The target was carboxymuconolactone decarboxylase from Actinomycetota.

Target sequence: MTSEFAYPDPDTLPGELREAVTQRASLNIFRMISHTPNLAPGFLSMAADVLQHNSLPATSRELVILRVGYRYQAGYETYQHVNIGRAIGMREDAIAAAESGATDGLDEREALLLRLTDVLLDRHTLTDAERDEALTVLTANQLADFTLTVGFYQMVCNFLNTFGVRPEN

Starting minibinder sequence: MDLEELLEEVKELKEELIKDNDNPENSFILAYIKLLEDDDDDRTEDELREILEILRSIRKYLRRERKKRKKR

This is the structural model for those sequences.
């Protein structure tokens, strides 16, 4: 695991970015993303949108996020999103399934999302048949949000791992 | 419940949760709560209902976590 990179000095940040990080409880991911003051505002906006404007239900979204986190071995992401998953009422067997990749005991939508997350991570696309199958369970909006959620958290995991971000406690 | 009532209920519950659970162990969950309600005029009733359901689940979870800590 890569060692933890030095966090930016908050006194060097543009005032708006420093405020945005403080408003987000100065979480380590947000402190570390401040190394890129030019991209951090867009990152913060996208993170907020994925969490509150996603057409996937919240527990479905967290299942996908957790699967990406486990596949990328991103301990910060999995630790924090297990806590969020529990807090929002995600079932323990669904949380465990995100780690193992096993779909036993999951409902139809959960099993599909977990499987297609792995497909995107392994093959970087869906076949026509896989896309058609997805659309029997998801709307087009939900499928679009699903693919963007996977991609966004791939980017998040790469950053977390590269900068060695550790949980706050 | 109409859109204005849903928005007010979301705001009140968020304020309650932040006020009652402000400690380091809850920092990630509190940041998540704060992100759920950016002052965004795009919200539909369905989105607000989902946010309210999430906040209620978080309240139940945080109350349960407080009980666990008191037993220790």
């Amino acid at each position: 695991m890569t060692s933890e990179f030095a966090y930016p000095d908050p006194d060097t940040l543009p005032g708006e970015l420093r405020e945005a990080v403080t408003q987000r409880a100065s979480l380590n991911i947000f402190r570390m993303i401040s190394h890129t003051p030019n991209l951090a505002p867009g990152f913060l906006s996208m993170a907020a949108d994925v969490l509150q404007h996603n057409s996937l239900p919240a527990t479905s979204r967290e299942l996908v996020i957790l699967r990406v986190g486990y596949r990328y071995q991103a301990g910060y992401e999995t630790y924090q999103h297990v806590n969020i998953g529990r807090a929002i009422g995600m079932r323990e067997d669904a949380i465990a399934a995100a780690e193992s990749g096993a779909t036993d005991g999951l409902d139809e939508r959960e099993a599909l999302l977990l499987r297609l997350t792995d497909v995107l991570l392994d093959r970087h696309t869906l076949t026509d048949a896989e896309r058609d199958e997805a659309l029997t369970v998801l709307t087009a909006n939900q499928l679009a949000d699903f693919t963007l959620t996977v991609g966004f958290y791939q980017m998040v995991c790469n950053f977390l791992n590269t900068f060695g971000v550790r949980p706050e406690n | 419940m109409d859109l204005e009532e849903l928005l007010e209920e979301v705001k009140e519950l968020k304020e309650e949760l932040i006020k009652d659970n402000d400690n380091p162990e809850n920092s990630f969950i509190l940041a998540y709560i704060k992100l759920l309600e950016d002052d965004d005029d795009d919200r539909t009733e369905d989105e607000l209902r989902e946010i309210l359901e999430i906040l209620r689940s978080i309240r139940k979870y945080l109350r349960r976590e407080r009980k666990k800590r008191k037993k220790r």

All structures and binding outcomes described here were computed rather than measured.

## Trial 1: P24N and A31Y

The edits P24N and A31Y were predicted to improve binding. Ala31, on the binder's second helix, had rested against target Arg24 and Leu27; tyrosine kept both partners and also reached target Phe30. Nearby, binder Ile29 gained contact with target Ile84, and binder Leu35 exchanged target Arg24 for Leu51, although binder Arg43 and Glu50 lost hydrogen bonds to the target.

Asn24, in a binder loop, made no lasting contact, so the likelier source of the gain was the aromatic ring covering nonpolar surface beyond alanine's reach. Both edits entered the parent sequence.

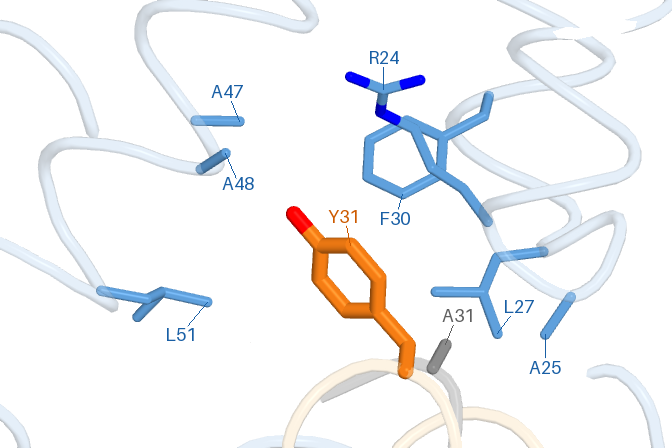
A31Y, with the old side chain in gray, the new one in orange and target residues, including Arg24, Leu27 and Phe30, in blue. Each close-up shows one of several predicted models, with close polar atoms joined by dashes; the description keeps to bonds found in a majority of the models.

## Trial 2: D2T and D41P

With D2T and D41P, predicted affinity was essentially unchanged. Neither loop position engaged the target steadily before or after the edits, which probably explains the tolerance. Binder Glu37 gained a contact with target Gln52 without evident benefit, and the parent sequence was retained.

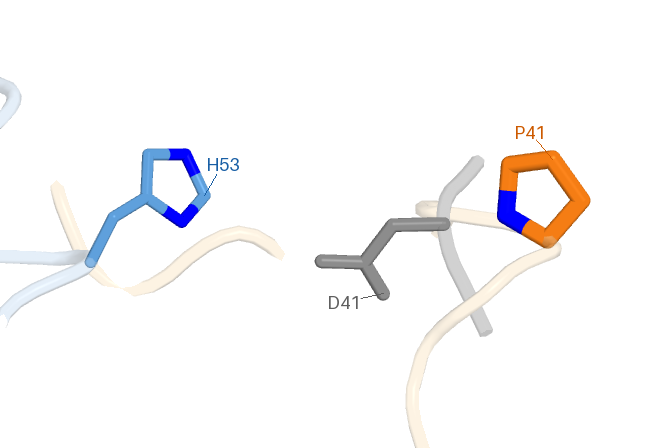
D41P, shown with target His53.

## Trial 3: R43E and S57K

R43E and S57K were predicted to be harmless but brought no advantage, and were not kept. Ser57, on the binder's third helix, had hydrogen-bonded to the target backbone at Ala87 and Gly89; lysine gave up those bonds while staying against Ile88. Binder Glu43 lost the arginine's faint contact with target Gln52, which formed a hydrogen bond with binder Asp41 instead. The serine's bonds appeared dispensable in this setting.

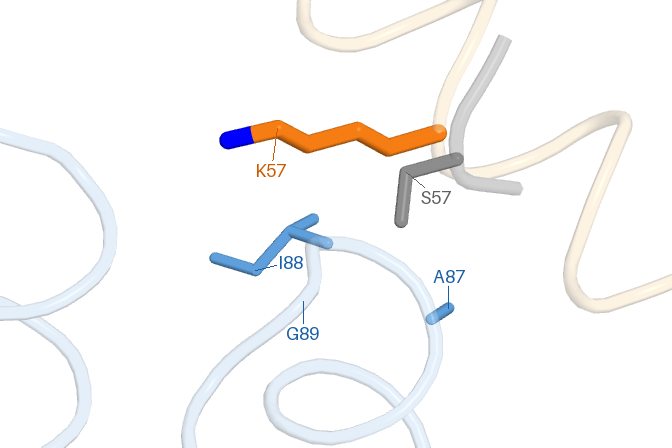
S57K beside target Ala87, Ile88 and Gly89.

## Trial 4: S57N and Y61F

The pair S57N and Y61F was expected neither to help nor to hurt. Binder Asn57 stayed against target Ile88 and bonded to its backbone, replacing the serine's hydrogen bonds. Binder Phe61 lay against target Arg86 and Ala87 just as tyrosine had, suggesting that this contact needed no hydroxyl group. The parent sequence stood.

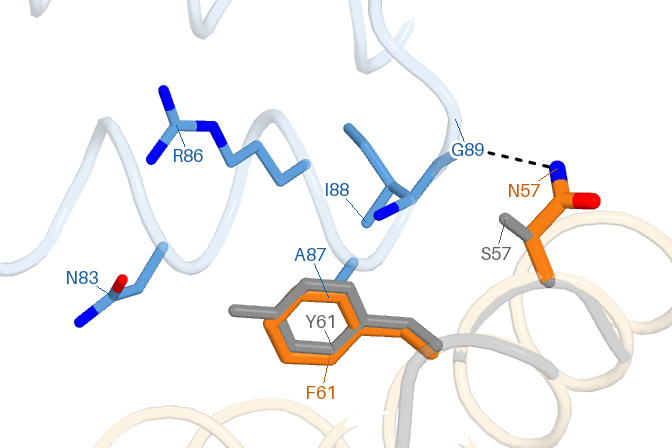
S57N and Y61F with target Arg86, Ala87, Ile88 and Gly89.

## Trial 5: F28V and Y32E

Predicted affinity was far lower after F28V and Y32E, and both were discarded. Binder Tyr32 had nestled among target Leu51, Arg61, Ile84 and Ile88, with a hydrogen bond to Arg61. Glutamate formed a salt bridge with that arginine but lost all of the packing. Binder Val28 retained the phenylalanine's contacts with target Leu27, Gln80 and Ile84, yet no longer reached His81.

A charge pair apparently could not make up for removing two rings from a largely nonpolar surface, although the cost could not be divided between the edits.

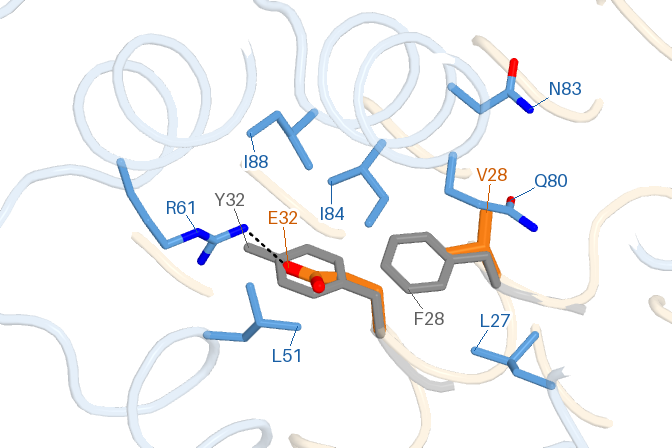
F28V and Y32E among target Leu27, Leu51, Arg61, Gln80, Ile84 and Ile88.

## Trial 6: Y32S and K34L

The design carrying Y32S and K34L was predicted to bind much worse. Binder Ser32 only grazed target Leu51, Gln52 and Ile84, and the bond to Arg61 disappeared. One helical turn away, binder Leu35 lost its hold on target Ala48, Leu51 and Gln52.

Binder position 34 was marginal to the interface as either lysine or leucine, so the small polar side chain at 32 was the more plausible cause. Neither edit was carried forward.

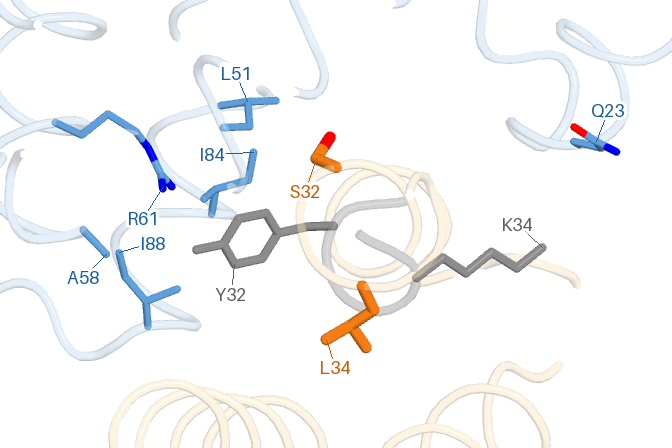
Y32S and K34L with target Gln23, Leu51, Arg61, Ile84 and Ile88.

## Trial 7: S27D and I29Q

S27D together with I29Q was expected to hurt, and the parent sequence was kept. Binder Ile29 had touched target Ile84 and Ala87, whereas glutamine held only Ile84; binder Ser57 also lost its bonds to the target backbone. Binder Asp27 remained peripheral, like the serine, but brushed target Glu168. Either a polar amide on a nonpolar patch or repulsion between carboxylates could have been responsible.

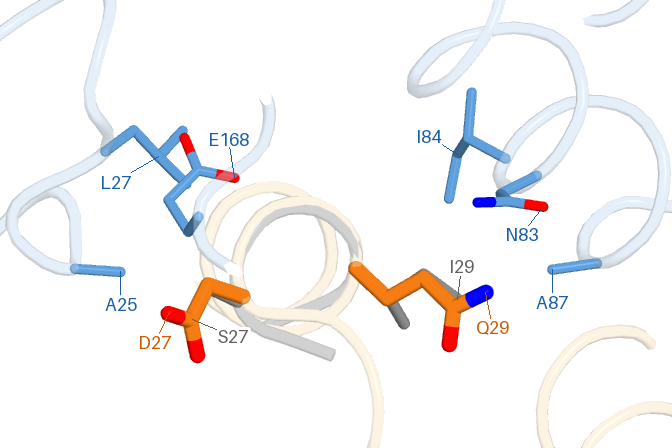
I29Q and S27D near target Ala25, Leu27, Ile84, Ala87 and Glu168.

## Trial 8: F28Y and Y32F

F28Y and Y32F, which moved a hydroxyl group from one ring to the other, were predicted to be harmful. Binder Tyr28 preserved the existing contacts and added a hydrogen bond to target His81. Binder Phe32 stayed on target Ile84 and Ile88 but lost Leu51 and Arg61. The new bond may not have repaid the cost of stripping water from the hydroxyl, or the losses at position 32 may have mattered. The pair was dropped.

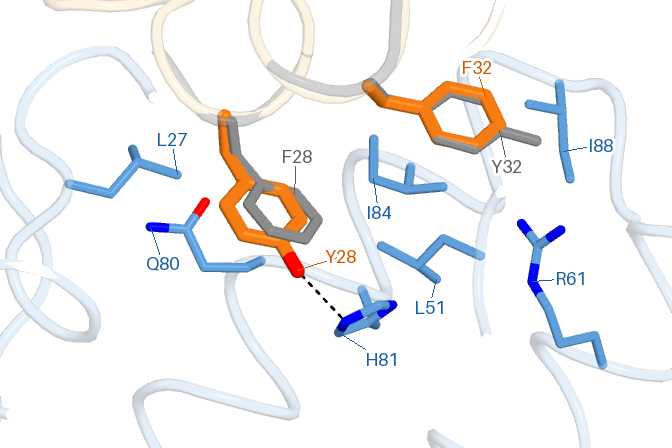
F28Y and Y32F among target Leu51, Arg61, His81, Ile84 and Ile88.

## Trial 9: Y32I and E37N

Y32I and E37N left predicted affinity about where it was, and were not adopted. Of the tyrosine's target partners, binder Ile32 kept only Ile84, while binder Asn37 skimmed target Gln52 as glutamate had. New contacts elsewhere may have compensated: binder Leu35 settled against target Gln52, binder Asp39 bonded to target His53, and binder Phe28 traded target His81 for Tyr76.

The hydrogen bond to target Arg61 thus seemed inessential. Set beside glutamate and serine, isoleucine suggested that nonpolar bulk mattered more at position 32, and it cast some suspicion on F28Y in the preceding trial.

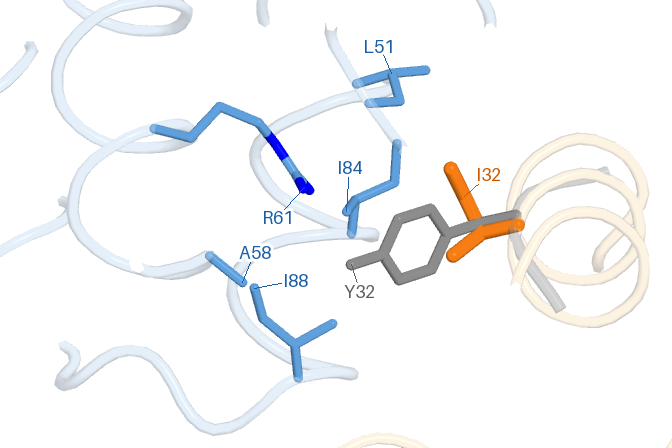
Y32I with target Leu51, Arg61, Ile84 and Ile88.

## Trial 10: L35D and R43S

With L35D and R43S, the binder was predicted to bind worse. Its Leu35 had covered target Ala48 and Leu51 and made a backbone hydrogen bond to Gln52. Aspartate touched Ala48 and Gln52 but lost Leu51 and that bond. Because binder Arg43 had little contact to lose, the probable cost was placing a carboxylate against nonpolar surface. Both edits were set aside.

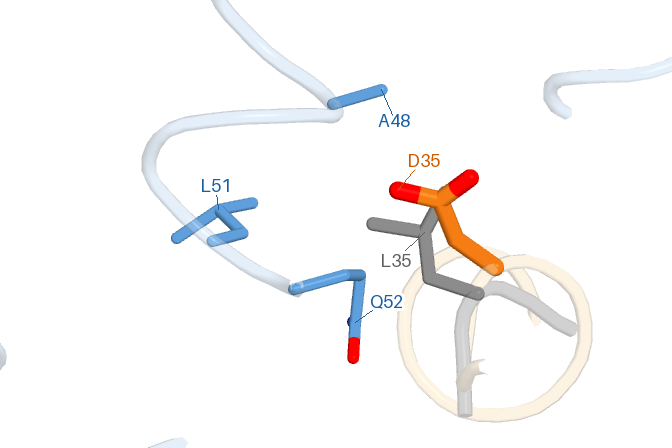
L35D beside target Ala48, Leu51 and Gln52.

## Trial 11: L30M and E50N

L30M and E50N were predicted to be neutral. Binder position 30 had no stable target contact with either side chain, and the edit at 50 removed only a glancing approach to target Pro57 and Ala58. Little changed at the interface, and the parent sequence remained in place.

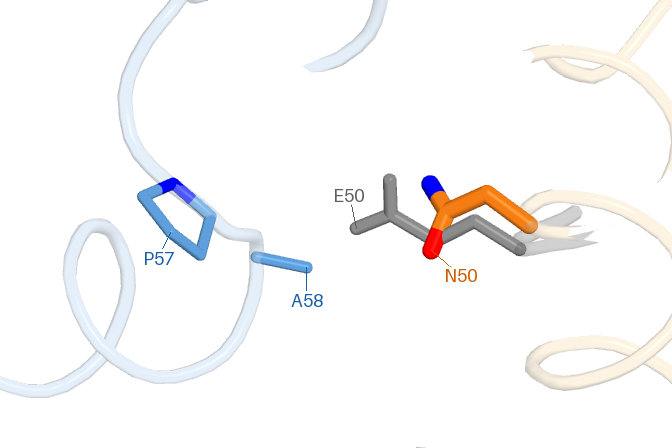
E50N, shown with target Pro57 and Ala58.

## Trial 12: S27K and Y31W

Predicted affinity held roughly steady with S27K and Y31W. Binder Trp31 kept target Arg24, Leu27 and Phe30 and extended to Ala48 and Leu51, while binder Lys27 came to rest on target Glu168. The broader contact did not translate into a gain, perhaps because tyrosine already covered the useful part of this patch. Neither edit was kept.

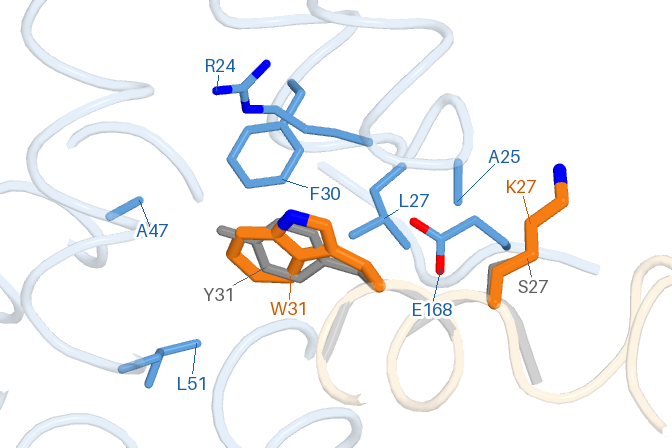
Y31W and S27K with target Arg24, Leu27, Phe30, Leu51 and Glu168.

## Trial 13: Y31S and E50Q

The combination of Y31S and E50Q was expected to hurt binding and was discarded. Binder Ser31 still met target Arg24 and Leu27 but, like the original alanine, fell short of Phe30. Binder Gln50 made no lasting contact, a loss already tolerated with asparagine. The comparison pointed to a need for a side chain at 31 large enough to reach the target's ring.

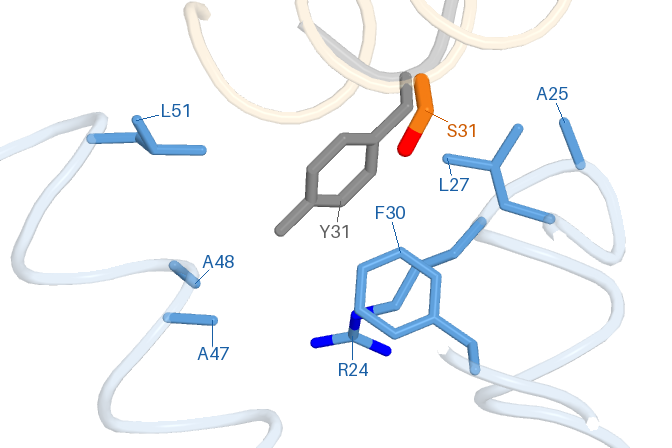
Y31S near target Arg24, Leu27 and Phe30.

## Trial 14: L35M and L36V

L35M and L36V were predicted to be helpful. Binder Met35 kept target Ala48 and lay against Arg24 and Gln52, giving up the leucine's Leu51 contact and backbone bond. Its neighbors took over those roles: binder Tyr31 reached target Leu51, and the backbone of binder Tyr32 bonded to target Gln52. Binder Leu30 also met target Ala25, while binder Val36 made only slight contact with target Gln52.

Flexible, unbranched methionine may have let the helix seat more comfortably, though its effect was not separated from the valine's. Both edits joined the parent sequence.

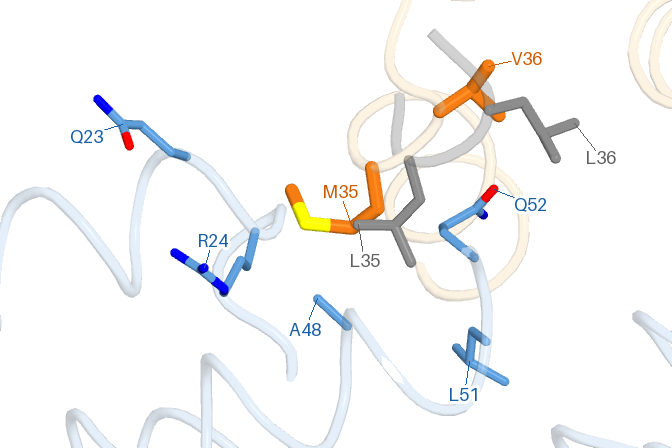
L35M and L36V with target Arg24, Ala48, Leu51 and Gln52.

## Trial 15: D39N and S57N

D39N and S57N made no appreciable difference to predicted affinity. Binder position 39 had no steady partner in either form. Binder Asn57 remained against target Ile88 and bonded to its backbone in place of that of Ala87, apparently an even exchange. Binder Leu30 lost target Ala25 at no evident cost, and the parent sequence was unchanged.

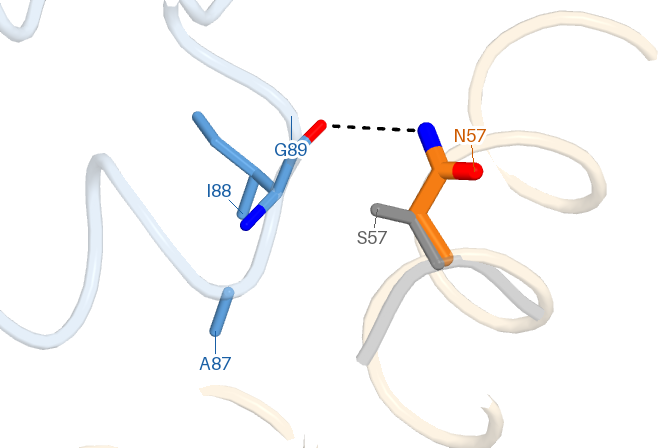
S57N beside target Ala87, Ile88 and Gly89.

## The final design and the target's preferences

The best design came from trial 14. It carried P24N, A31Y, L35M and L36V, and was predicted to bind far better than the starting sequence, with a confidently modelled interface.

Final sequence: MDLEELLEEVKELKEELIKDNDNNENSFILYYIKMVEDDDDDRTEDELREILEILRSIRKYLRRERKKRKKR

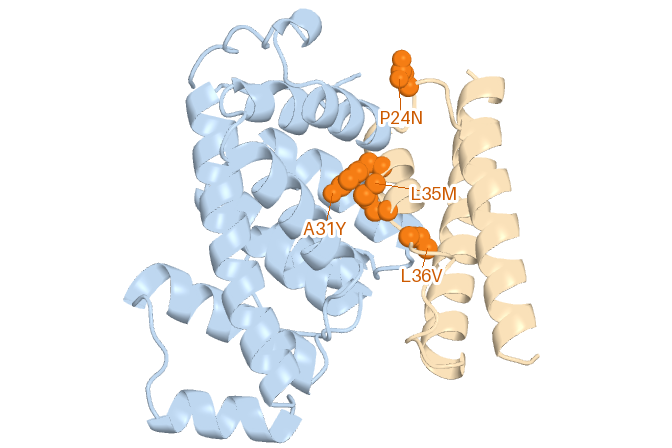
The whole final complex, with the target in pale blue, the binder in pale orange and side chains that differ from the start as orange spheres.

The predictions favored a broad nonpolar face on the binder's second helix. Position 31 did best with an aromatic side chain, tyrosine or tryptophan, that reached target Phe30. Position 32 suited tyrosine or isoleucine against target Ile84, flanked by binder Phe28 and Ile29. At position 35, methionine, accompanied by Val36, was preferred over leucine beside target Ala48 and Gln52. On the third helix, binder Ile54, Ser57, Ile58 and Tyr61 covered the target from Arg86 to Ile88, with lysine or asparagine accepted at 57 and phenylalanine at 61.

Because the edits came in pairs, these preferences for single positions remained inferences. The predictions disfavored shrinking the side chains at 28 and 31, exchanging the aromatic residues at 28 and 32, and placing acidic or strongly polar groups at 29, 32 or 35, even when a salt bridge was gained in return for the lost packing.